Substitutions in a Nanobody Against a Bacterial Rieske Domain Protein

The nanobody covers a patch of strands and neighbouring loops on a bacterial Rieske domain-containing protein, a surface that mixes charged and nonpolar side chains. All structures and binding effects here, however plausible, are computed rather than measured.

Target: MAGFVPVLTTPELGPGEMREVHAHGRDLLLVNVGQTYYALDARCPDDGTNLAREGRLTGTVLLCPRDDSAFEVRTGERLAPAGRPPLGRYAIRVEENTIAVGPRLS

Starting nanobody: EVQLVESGGGLVQAGESLRLSCAASGSLSNILLVGWYRQPPGKQREGVAAILRSGSTLYAESVKGRFAISKANAKNTVYLQMNSLRPEDTAVYYCKVVRRRSDYWGQGTQVTVSS

Backbone model:
């Protein structure tokens, strides 16, 4: 599909797992929650921490271990601290076990 | 290193309340999140409520306004007050501590809500 870049296959990303991928000239975080896939910016907007390497995923909450940042992975919404930028969220398609990342949604 | 013991589960009727407790011991530094998760019958474990390192609280949408998480730091204990219980709240409830490089779970306590 135009605008969608294949990045992983479904066996490569099991439930509760996350991986750093590169698409659209960006480092992105791919997350599997409940067999639904989400793509987010891989870097914390506050301090540049690579959340794919250092982040802690618990349920749908992605935690930055270097500060108090927490994000809802299904939406990219910042959960803490208030008043700071969210993570960018990107479109996902899965076709024949291929996970592809599309344009930024928010 | 970290041990978590849940208590307070049981069988109640819809509309009643329960209070769960999670006593923590061991190496309690560098905690990013302390929270409650639940596993309903035949379903995946899901987040219920959490306290972040900053003191901010998070709640699943399905429990907002009915459940309240709190902690007593002097007792190293985290509580989940569960009000207006519904049959769909039936689950094994687990306490979880998330540290920078490790997670710890309690053994779970059963909550059963009958209609």
């Amino acid at each position: 599909m135009a605008g969608f870049v294949p990045v992983l296959t479904t066996p490569e990303l099991g439930p509760g797992e996350m991986r750093e991928v590169h698409a659209h000239g960006r480092d992105l975080l791919l997350v599997n929650v409940g067999q639904t896939y989400y793509a987010l910016d891989a870097r914390c907007p506050d301090d540049g921490t690579n959340l794919a390497r250092e982040g802690r995923l618990t349920g749908t909450v992605l935690l930055c271990p270097r500060d108090d940042s927490a994000f809802e992975v299904r939406t990219g919404e910042r959960l803490a601290p208030a008043g700071r930028p969210p993570l960018g969220r990107y479109a996902i398609r899965v076709e024949e076990n291929t996970i592809a990342v599309g344009p930024r949604l928010s | 290193e970290v041990q978590l013991v849940e208590s307070g589960g049981g069988l109640v009727q819809a509309g009643e309340s329960l209070r769960l407790s999670c006593a923590a011991s061991g190496s309690l530094s560098n905690i990013l999140l302390v929270g409650w998760y639940r596993q309903p019958p035949g379903k995946q474990r899901e987040g219920v409520a959490a306290i972040l390192r900053s003191g901010s609280t998070l709640y699943a949408e399905s429990v907002k306004g009915r459940f309240a998480i709190s902690k007593a730091n002097a007792k190293n204990t985290v509580y989940l007050q569960m009000n207006s219980l519904r049959p769909e709240d039936t689950a094994v409830y687990y306490c979880k501590v998330v540290r920078r490089r490790s997670d710890y779970w309690g053994q779970g306590t059963q909550v059963t809500v009958s209609s």

Numbering is sequential along each chain. Each step alters the nanobody's parent sequence, the best design so far, and is compared with it.

Step 1. Is the interaction with the target likely to be reinforced by p.Val98His? Result: No, it is predicted to be greatly undermined. In CDR3, Val98 rests against the target's Arg56, Thr58 and Leu63. The histidine variant cannot be placed reliably, perhaps because a larger, polar ring fits this spot poorly.

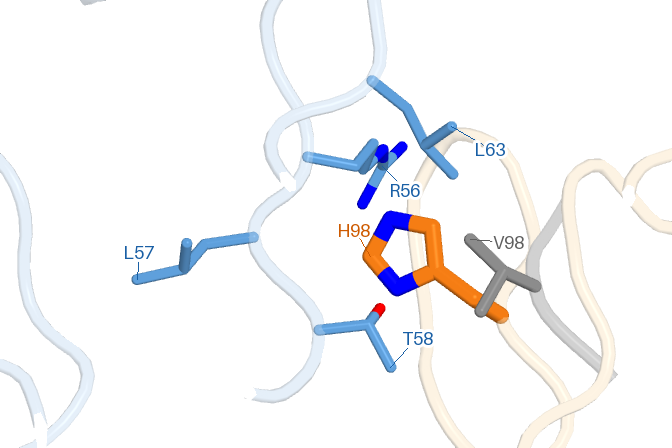
p.Val98His (old side chain gray, new orange) beside the target's Arg56, Thr58 and Leu63 (blue). Only one of the repeated predictions is pictured each time, with dashes for its possible hydrogen bonds; the text follows the consensus of the predictions, so the two can differ.

Step 2. Does p.Ser56Asp improve binding, or is it a liability? Result: It improves predicted binding and joins the parent sequence. In CDR2, serine only grazes the target's Ala80, whereas aspartate lies against it, a closer fit that may explain the gain. The binder's Arg53 gains packing with target Asp68 but loses a hydrogen bond to the Asp67 backbone, and binder Val98 leaves target Leu63.

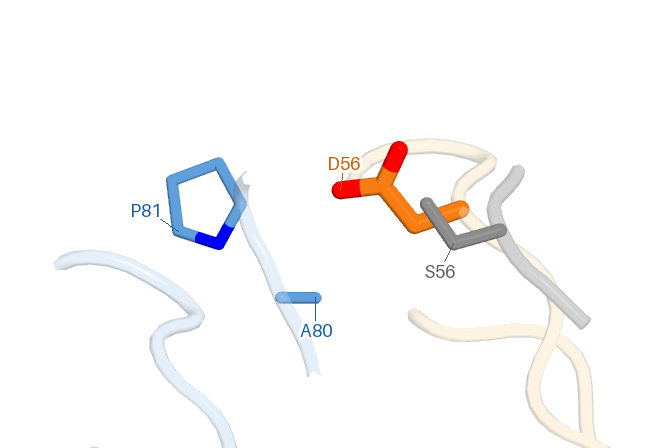
p.Ser56Asp beside target Ala80 and Pro81.

Step 3. What does p.Arg53Glu/p.Arg101Asn do to affinity for the target? Result: It lowers predicted affinity sharply. CDR2's Arg53 forms a salt bridge with target Asp68 and a hydrogen bond to the Pro65 backbone, while CDR3's Arg101 only brushes target Arg56. The variant has no dependable pose. Glutamate would probably repel Asp68, though the two substitutions are not separated.

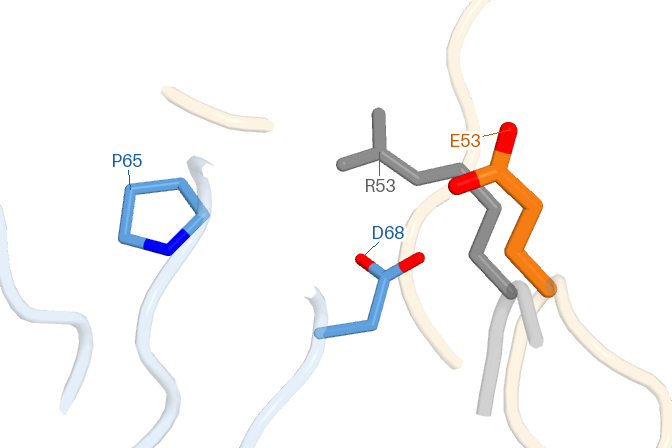
p.Arg53Glu, overlaid on the earlier pose, with target Pro65 and Asp68.

Step 4. Does p.Leu32Ile/p.Ser54Asp/p.Arg100Lys tend to improve or spoil binding? Result: It is predicted to spoil it badly. In the parent sequence, CDR1's Leu32 and CDR3's Arg100 both touch target Pro65, and CDR2's Ser54 touches target Asp68. The variant's placement is uncertain. One aspartate beside another is a plausible culprit, but any of the three could contribute.

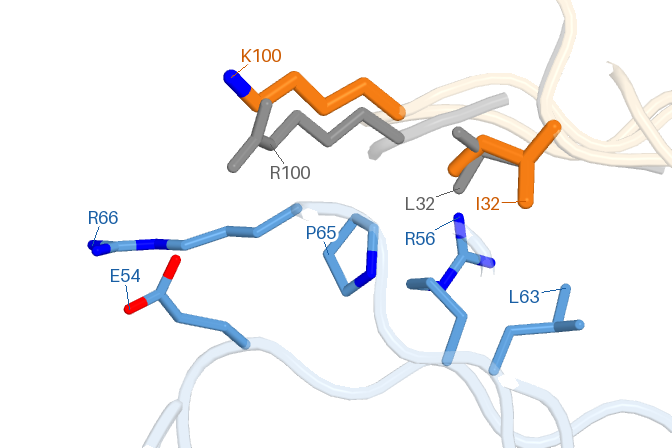
p.Arg100Lys and p.Leu32Ile, overlaid on the earlier pose, with target Glu54, Arg56, Pro65 and Arg66.

Step 5. Is p.Asp103Asn a help, a hindrance, or neither? Result: A hindrance to predicted binding. CDR3's salt bridge from Asp103 to target Arg56 becomes a hydrogen bond, and binder Val98 loses contact with that arginine. Since the two side chains are nearly the same shape, the negative charge probably matters.

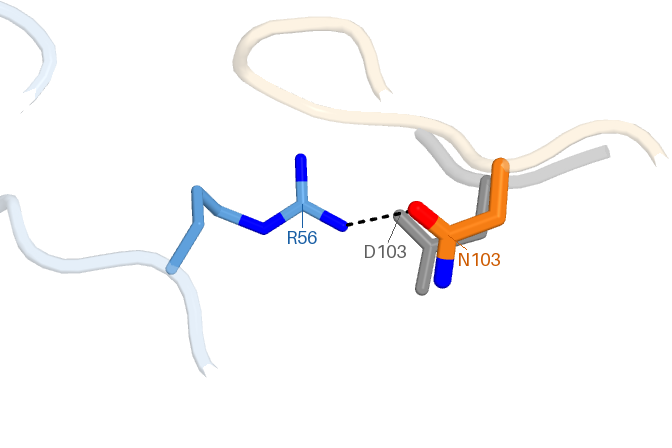
p.Asp103Asn beside target Arg56.

Step 6. Is the interaction likely to be reinforced by p.Leu33Asn? Result: No, it is expected to be severely undermined. CDR1's Leu33 meets target Leu63, and with asparagine no convincing complex emerges. A polar amide is presumably a poor partner for that hydrocarbon side chain.

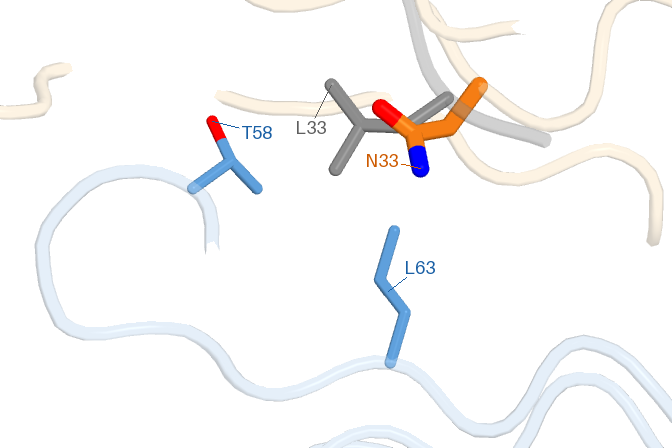
p.Leu33Asn, overlaid on the earlier pose, with target Thr58 and Leu63.

Step 7. Does p.Leu32Phe/p.Leu58Asp improve binding, or is it a liability? Result: It is a major predicted liability. The binder's Leu32 sits against target Pro65, and its CDR2 Leu58 against target Leu79. The variant finds no reliable position. Burying a charge against leucine may be costly, or the phenyl ring may crowd the proline.

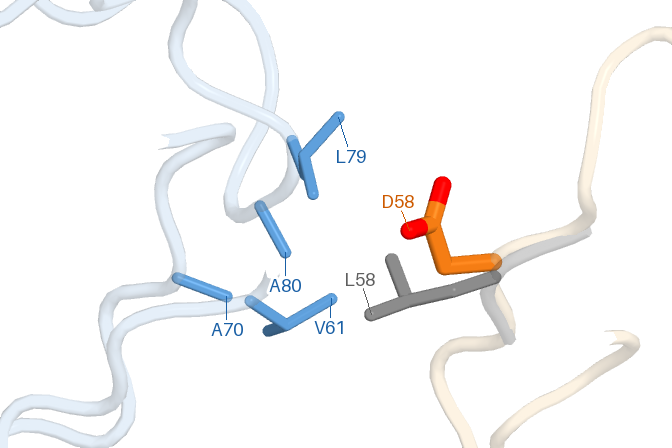
p.Leu58Asp, overlaid on the earlier pose, with target Val61, Ala70, Leu79 and Ala80.

Step 8. What does p.Ser102Asn do to affinity? Result: It leaves predicted affinity about the same, and serine stays. Both small polar residues at this CDR3 position merely skim target Arg56, so little appears to be gained or lost.

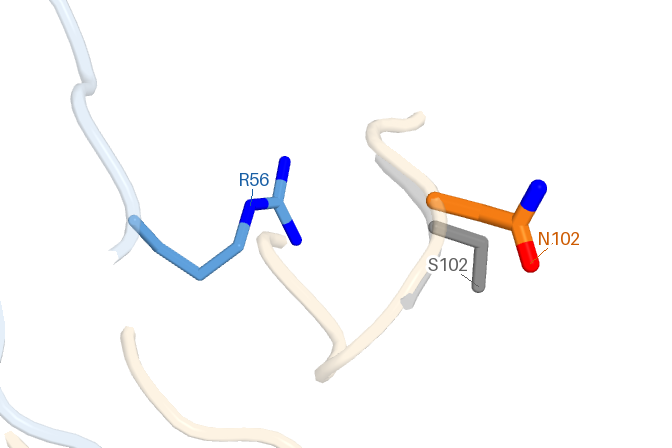
p.Ser102Asn beside target Arg56.

Step 9. Does p.Arg99Tyr tend to improve or spoil binding? Result: It tends to spoil modelled binding. Either residue at this CDR3 position hydrogen-bonds to target Arg56 through its backbone, so the contacts do not explain the decline.

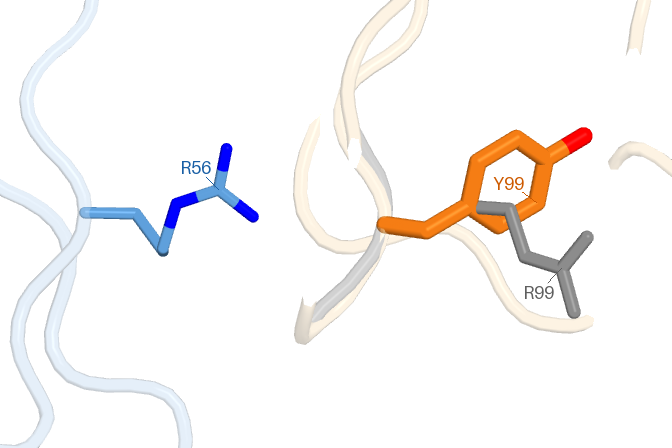
p.Arg99Tyr beside target Arg56.

Step 10. What is the verdict on p.Arg53Tyr: help, hindrance, or neither? Result: A large hindrance to predicted binding. Tyrosine makes only glancing contact with target Asp68, giving up the salt bridge, the packing and the hydrogen bond to target Pro65's backbone. Together with step 3, this suggests the site needs arginine's reach and positive charge.

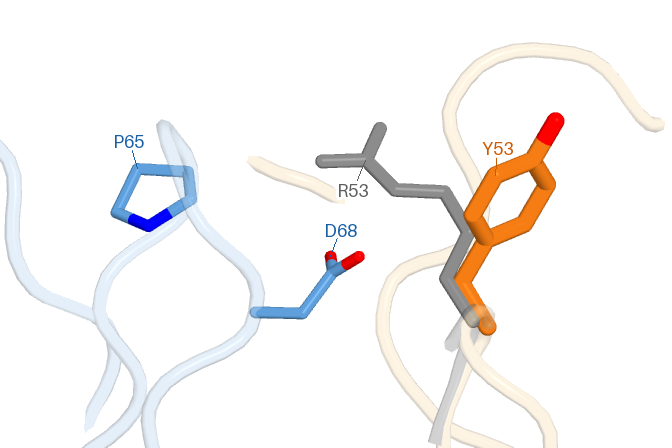
p.Arg53Tyr beside target Pro65 and Asp68.

Step 11. Is the interaction likely to be reinforced by p.Leu58Ile/p.Arg99Gln/p.Asp103Asn? Result: No, it is predicted to be heavily undermined. The binder's Ile58 reaches target Val61 as well as Leu79, and its Gln99 keeps the backbone bond to target Arg56. However, Asn103 again forfeits the salt bridge to that arginine, binder Val98 loses touch with it, and binder Arg100 loses its salt bridge to target Glu54. Step 5 suggests that Asn103 accounts for part of the damage.

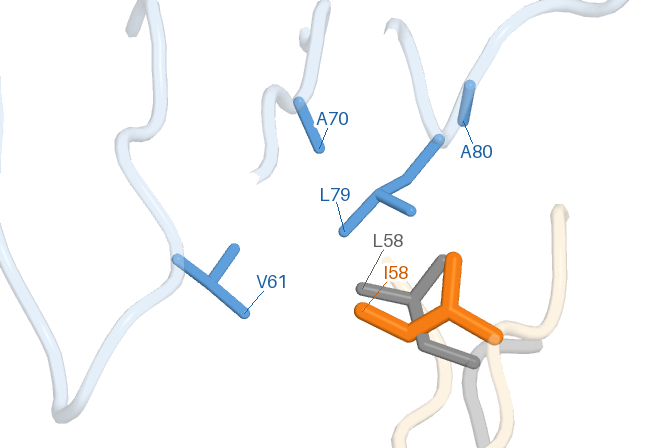
p.Leu58Ile beside target Val61, Ala70, Leu79 and Ala80.

Step 12. Does p.Leu58Tyr/p.Val98Ile/p.Arg100Lys improve binding, or is it a liability? Result: It is a serious predicted liability. No trustworthy pose remains. Larger residues may crowd the places where binder Leu58 meets target Leu79 and binder Val98 meets target Arg56 and Thr58. Lysine also changes the partner of target Glu54, so blame cannot be assigned.

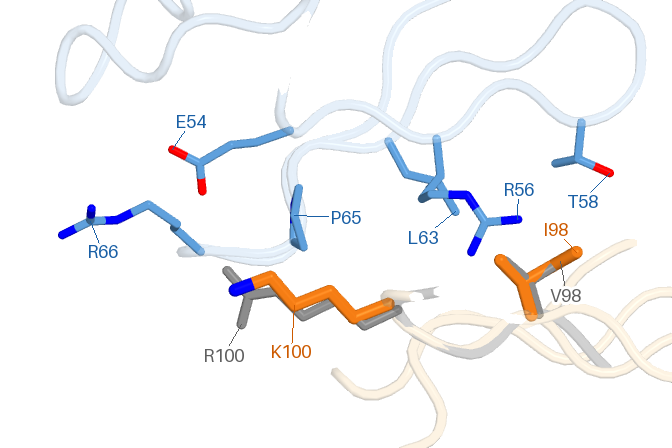
p.Arg100Lys and p.Val98Ile with target Glu54, Arg56, Thr58, Leu63 and Pro65.

Step 13. What does p.Leu32Pro/p.Asp56Glu/p.Leu58Ile do to affinity? Result: It lowers computed affinity steeply. The original residues touch target Pro65, Ala80 and Leu79, respectively, and the variant's binding position is unresolved. Proline might distort CDR1, or the longer glutamate might fit poorly; neither is tested alone.

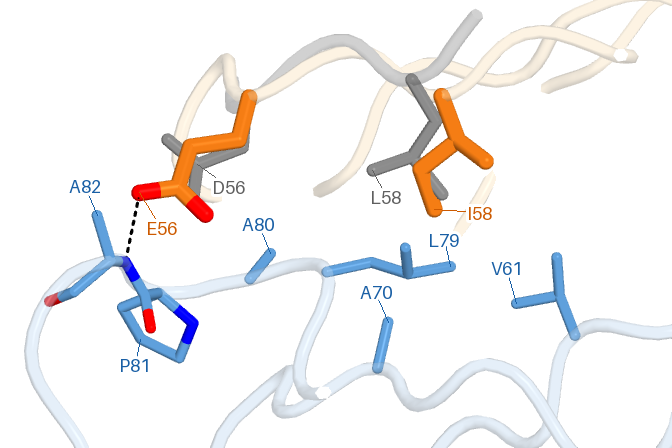
p.Leu58Ile and p.Asp56Glu with target Val61, Leu79, Ala80 and Pro81.

Step 14. Does p.Arg100Phe tend to improve or spoil binding? Result: It seems to do neither in the prediction, and arginine stays. Phenylalanine keeps the backbone bond to target Arg56 and the contact with target Pro65, though binder Val98 slips off Arg56. The salt bridge to target Glu54 disappears, but so does an unfavourable closeness to the positive target Arg66, and these effects may cancel.

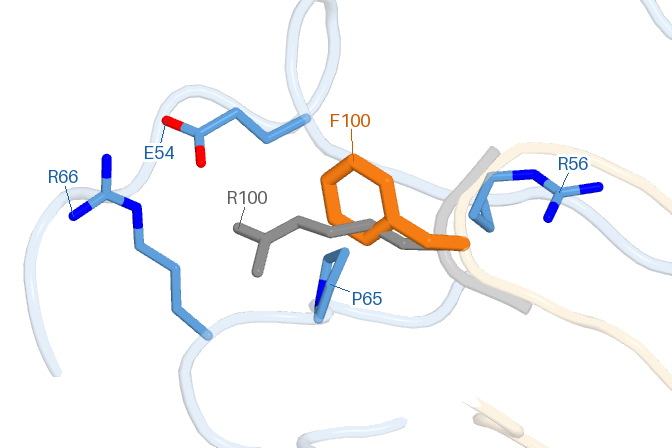
p.Arg100Phe beside target Glu54, Arg56, Pro65 and Arg66.

Step 15. Is p.Leu32Val/p.Ser54Asp/p.Val98Phe a help, a hindrance, or neither? Result: A severe predicted hindrance, with no credible complex. Valine shortens the side chain meeting target Pro65, aspartate again brings negative charge toward target Asp68, and phenylalanine adds bulk by target Arg56 and Thr58. Any of these could be responsible.

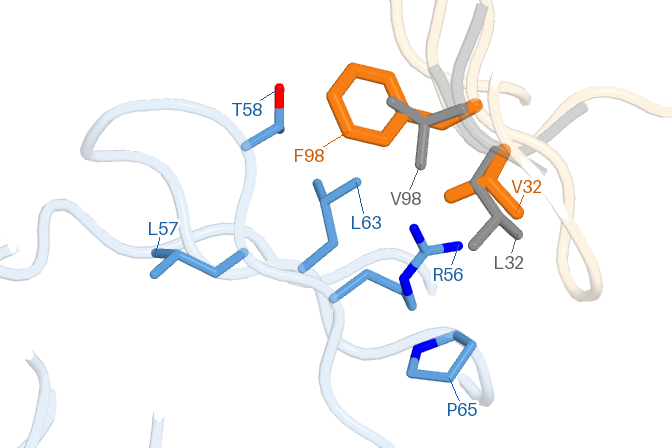
p.Val98Phe and p.Leu32Val, overlaid on the earlier pose, with target Arg56, Thr58, Leu63 and Pro65.

Step 16. Is the interaction likely to be reinforced by p.Thr57Leu/p.Arg100Ile? Result: Yes, it is predicted to be reinforced, and both enter the parent sequence. Neither residue at CDR2 position 57 contacts the target steadily. Ile100 keeps the backbone bond to target Arg56 while shedding the Glu54 salt bridge, the Pro65 contact and the like-charge encounter with Arg66. Phenylalanine also removed that charge, without benefit, so the contacts leave this gain unexplained.

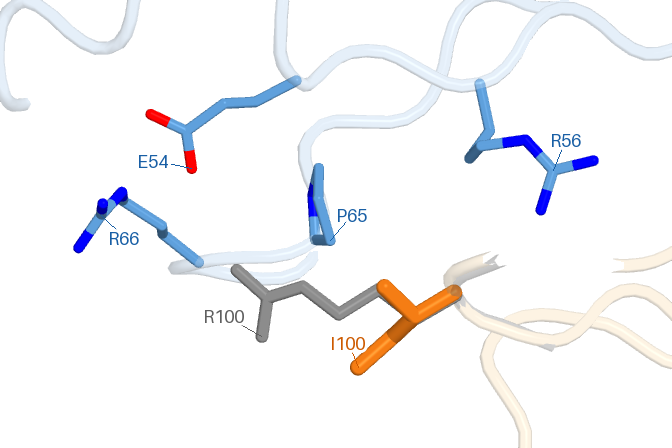
p.Arg100Ile beside target Glu54, Arg56, Pro65 and Arg66.

Step 17. Does p.Leu52Phe/p.Arg99Asp/p.Arg101Tyr improve binding, or is it a liability? Result: It improves predicted binding, and all three are carried forward. Where CDR2's Leu52 only brushes the surface, phenylalanine nestles against target Val61, Leu63, Ala70, Leu79 and Ala80. Asp99 retains the backbone bond to target Arg56, which Tyr101 still just grazes. Binder Leu32 gains target Leu63, and binder Asp56 gains target Pro81 and a hydrogen bond to the Ala82 backbone. The binder's framework Tyr37 loses its hydrogen bond to target Thr58, and its Leu58 leaves target Val61. Filling the nonpolar patch is an attractive explanation, but phenylalanine is not tested alone.

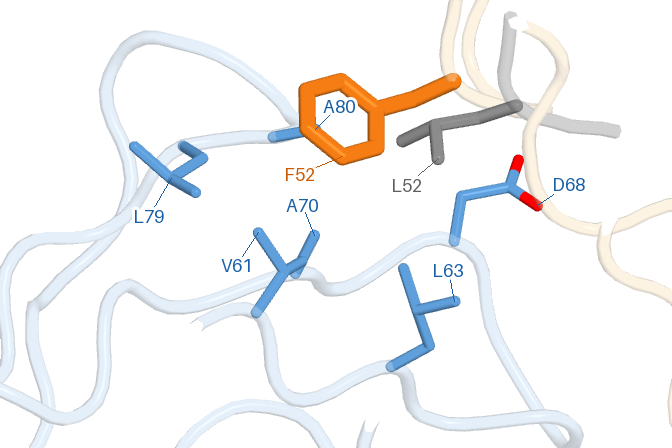
p.Leu52Phe beside target Val61, Leu63, Ala70, Leu79 and Ala80.

Step 18. What does p.Asp56Asn do to affinity? Result: It lowers predicted affinity, so aspartate stays. Asparagine still meets target Ala80 but loses Pro81 and the hydrogen bond to the Ala82 backbone; binder Ile100 also loses its bond to target Arg56. A carboxylate is probably the better acceptor for this loop's backbone.

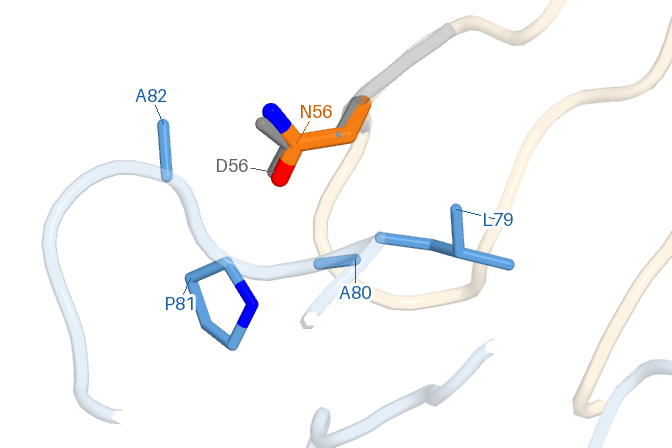
p.Asp56Asn beside target Ala80, Pro81 and Ala82.

The best design overall comes from step 17 and carries p.Leu52Phe/p.Ser56Asp/p.Thr57Leu/p.Arg99Asp/p.Arg100Ile/p.Arg101Tyr. It is predicted to bind far better than the starting nanobody, with a confidently modelled interface.

Final nanobody: EVQLVESGGGLVQAGESLRLSCAASGSLSNILLVGWYRQPPGKQREGVAAIFRSGDLLYAESVKGRFAISKANAKNTVYLQMNSLRPEDTAVYYCKVVDIYSDYWGQGTQVTVSS

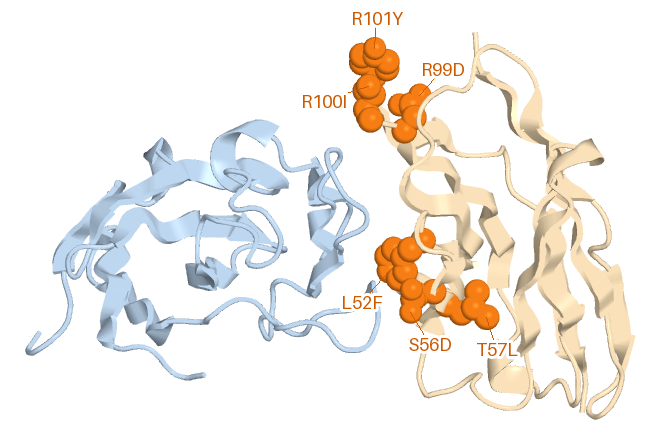
The final complex, with the target pale blue, the binder pale orange and side chains that differ from the start as orange spheres.

What does this target want from a binder? The predictions favor nonpolar cover for its Val61, Leu63, Ala70, Leu79 and Ala80, supplied here by the binder's Phe52, leucines at 32, 33 and 58, and compact Val98. Around that patch they favor binder Arg53 paired with target Asp68, binder Asp103 paired with target Arg56, and binder Asp56 against the target loop from Ala80 to Ala82. Target Arg56 also bonds to the CDR3 backbone at 99, 100 and 102, and target Thr58 to binder Lys96 and Asp103. Binder position 100 needs no positive charge, and 102 tolerates asparagine.

The predictions argue against neutralizing binder positions 53, 56 or 103, and against asparagine at 33, histidine at 98 or tyrosine at 99. Other bulky residues at 98, aspartate at 54 or 58, and replacements for Leu32 also look risky, although they appear only in combination.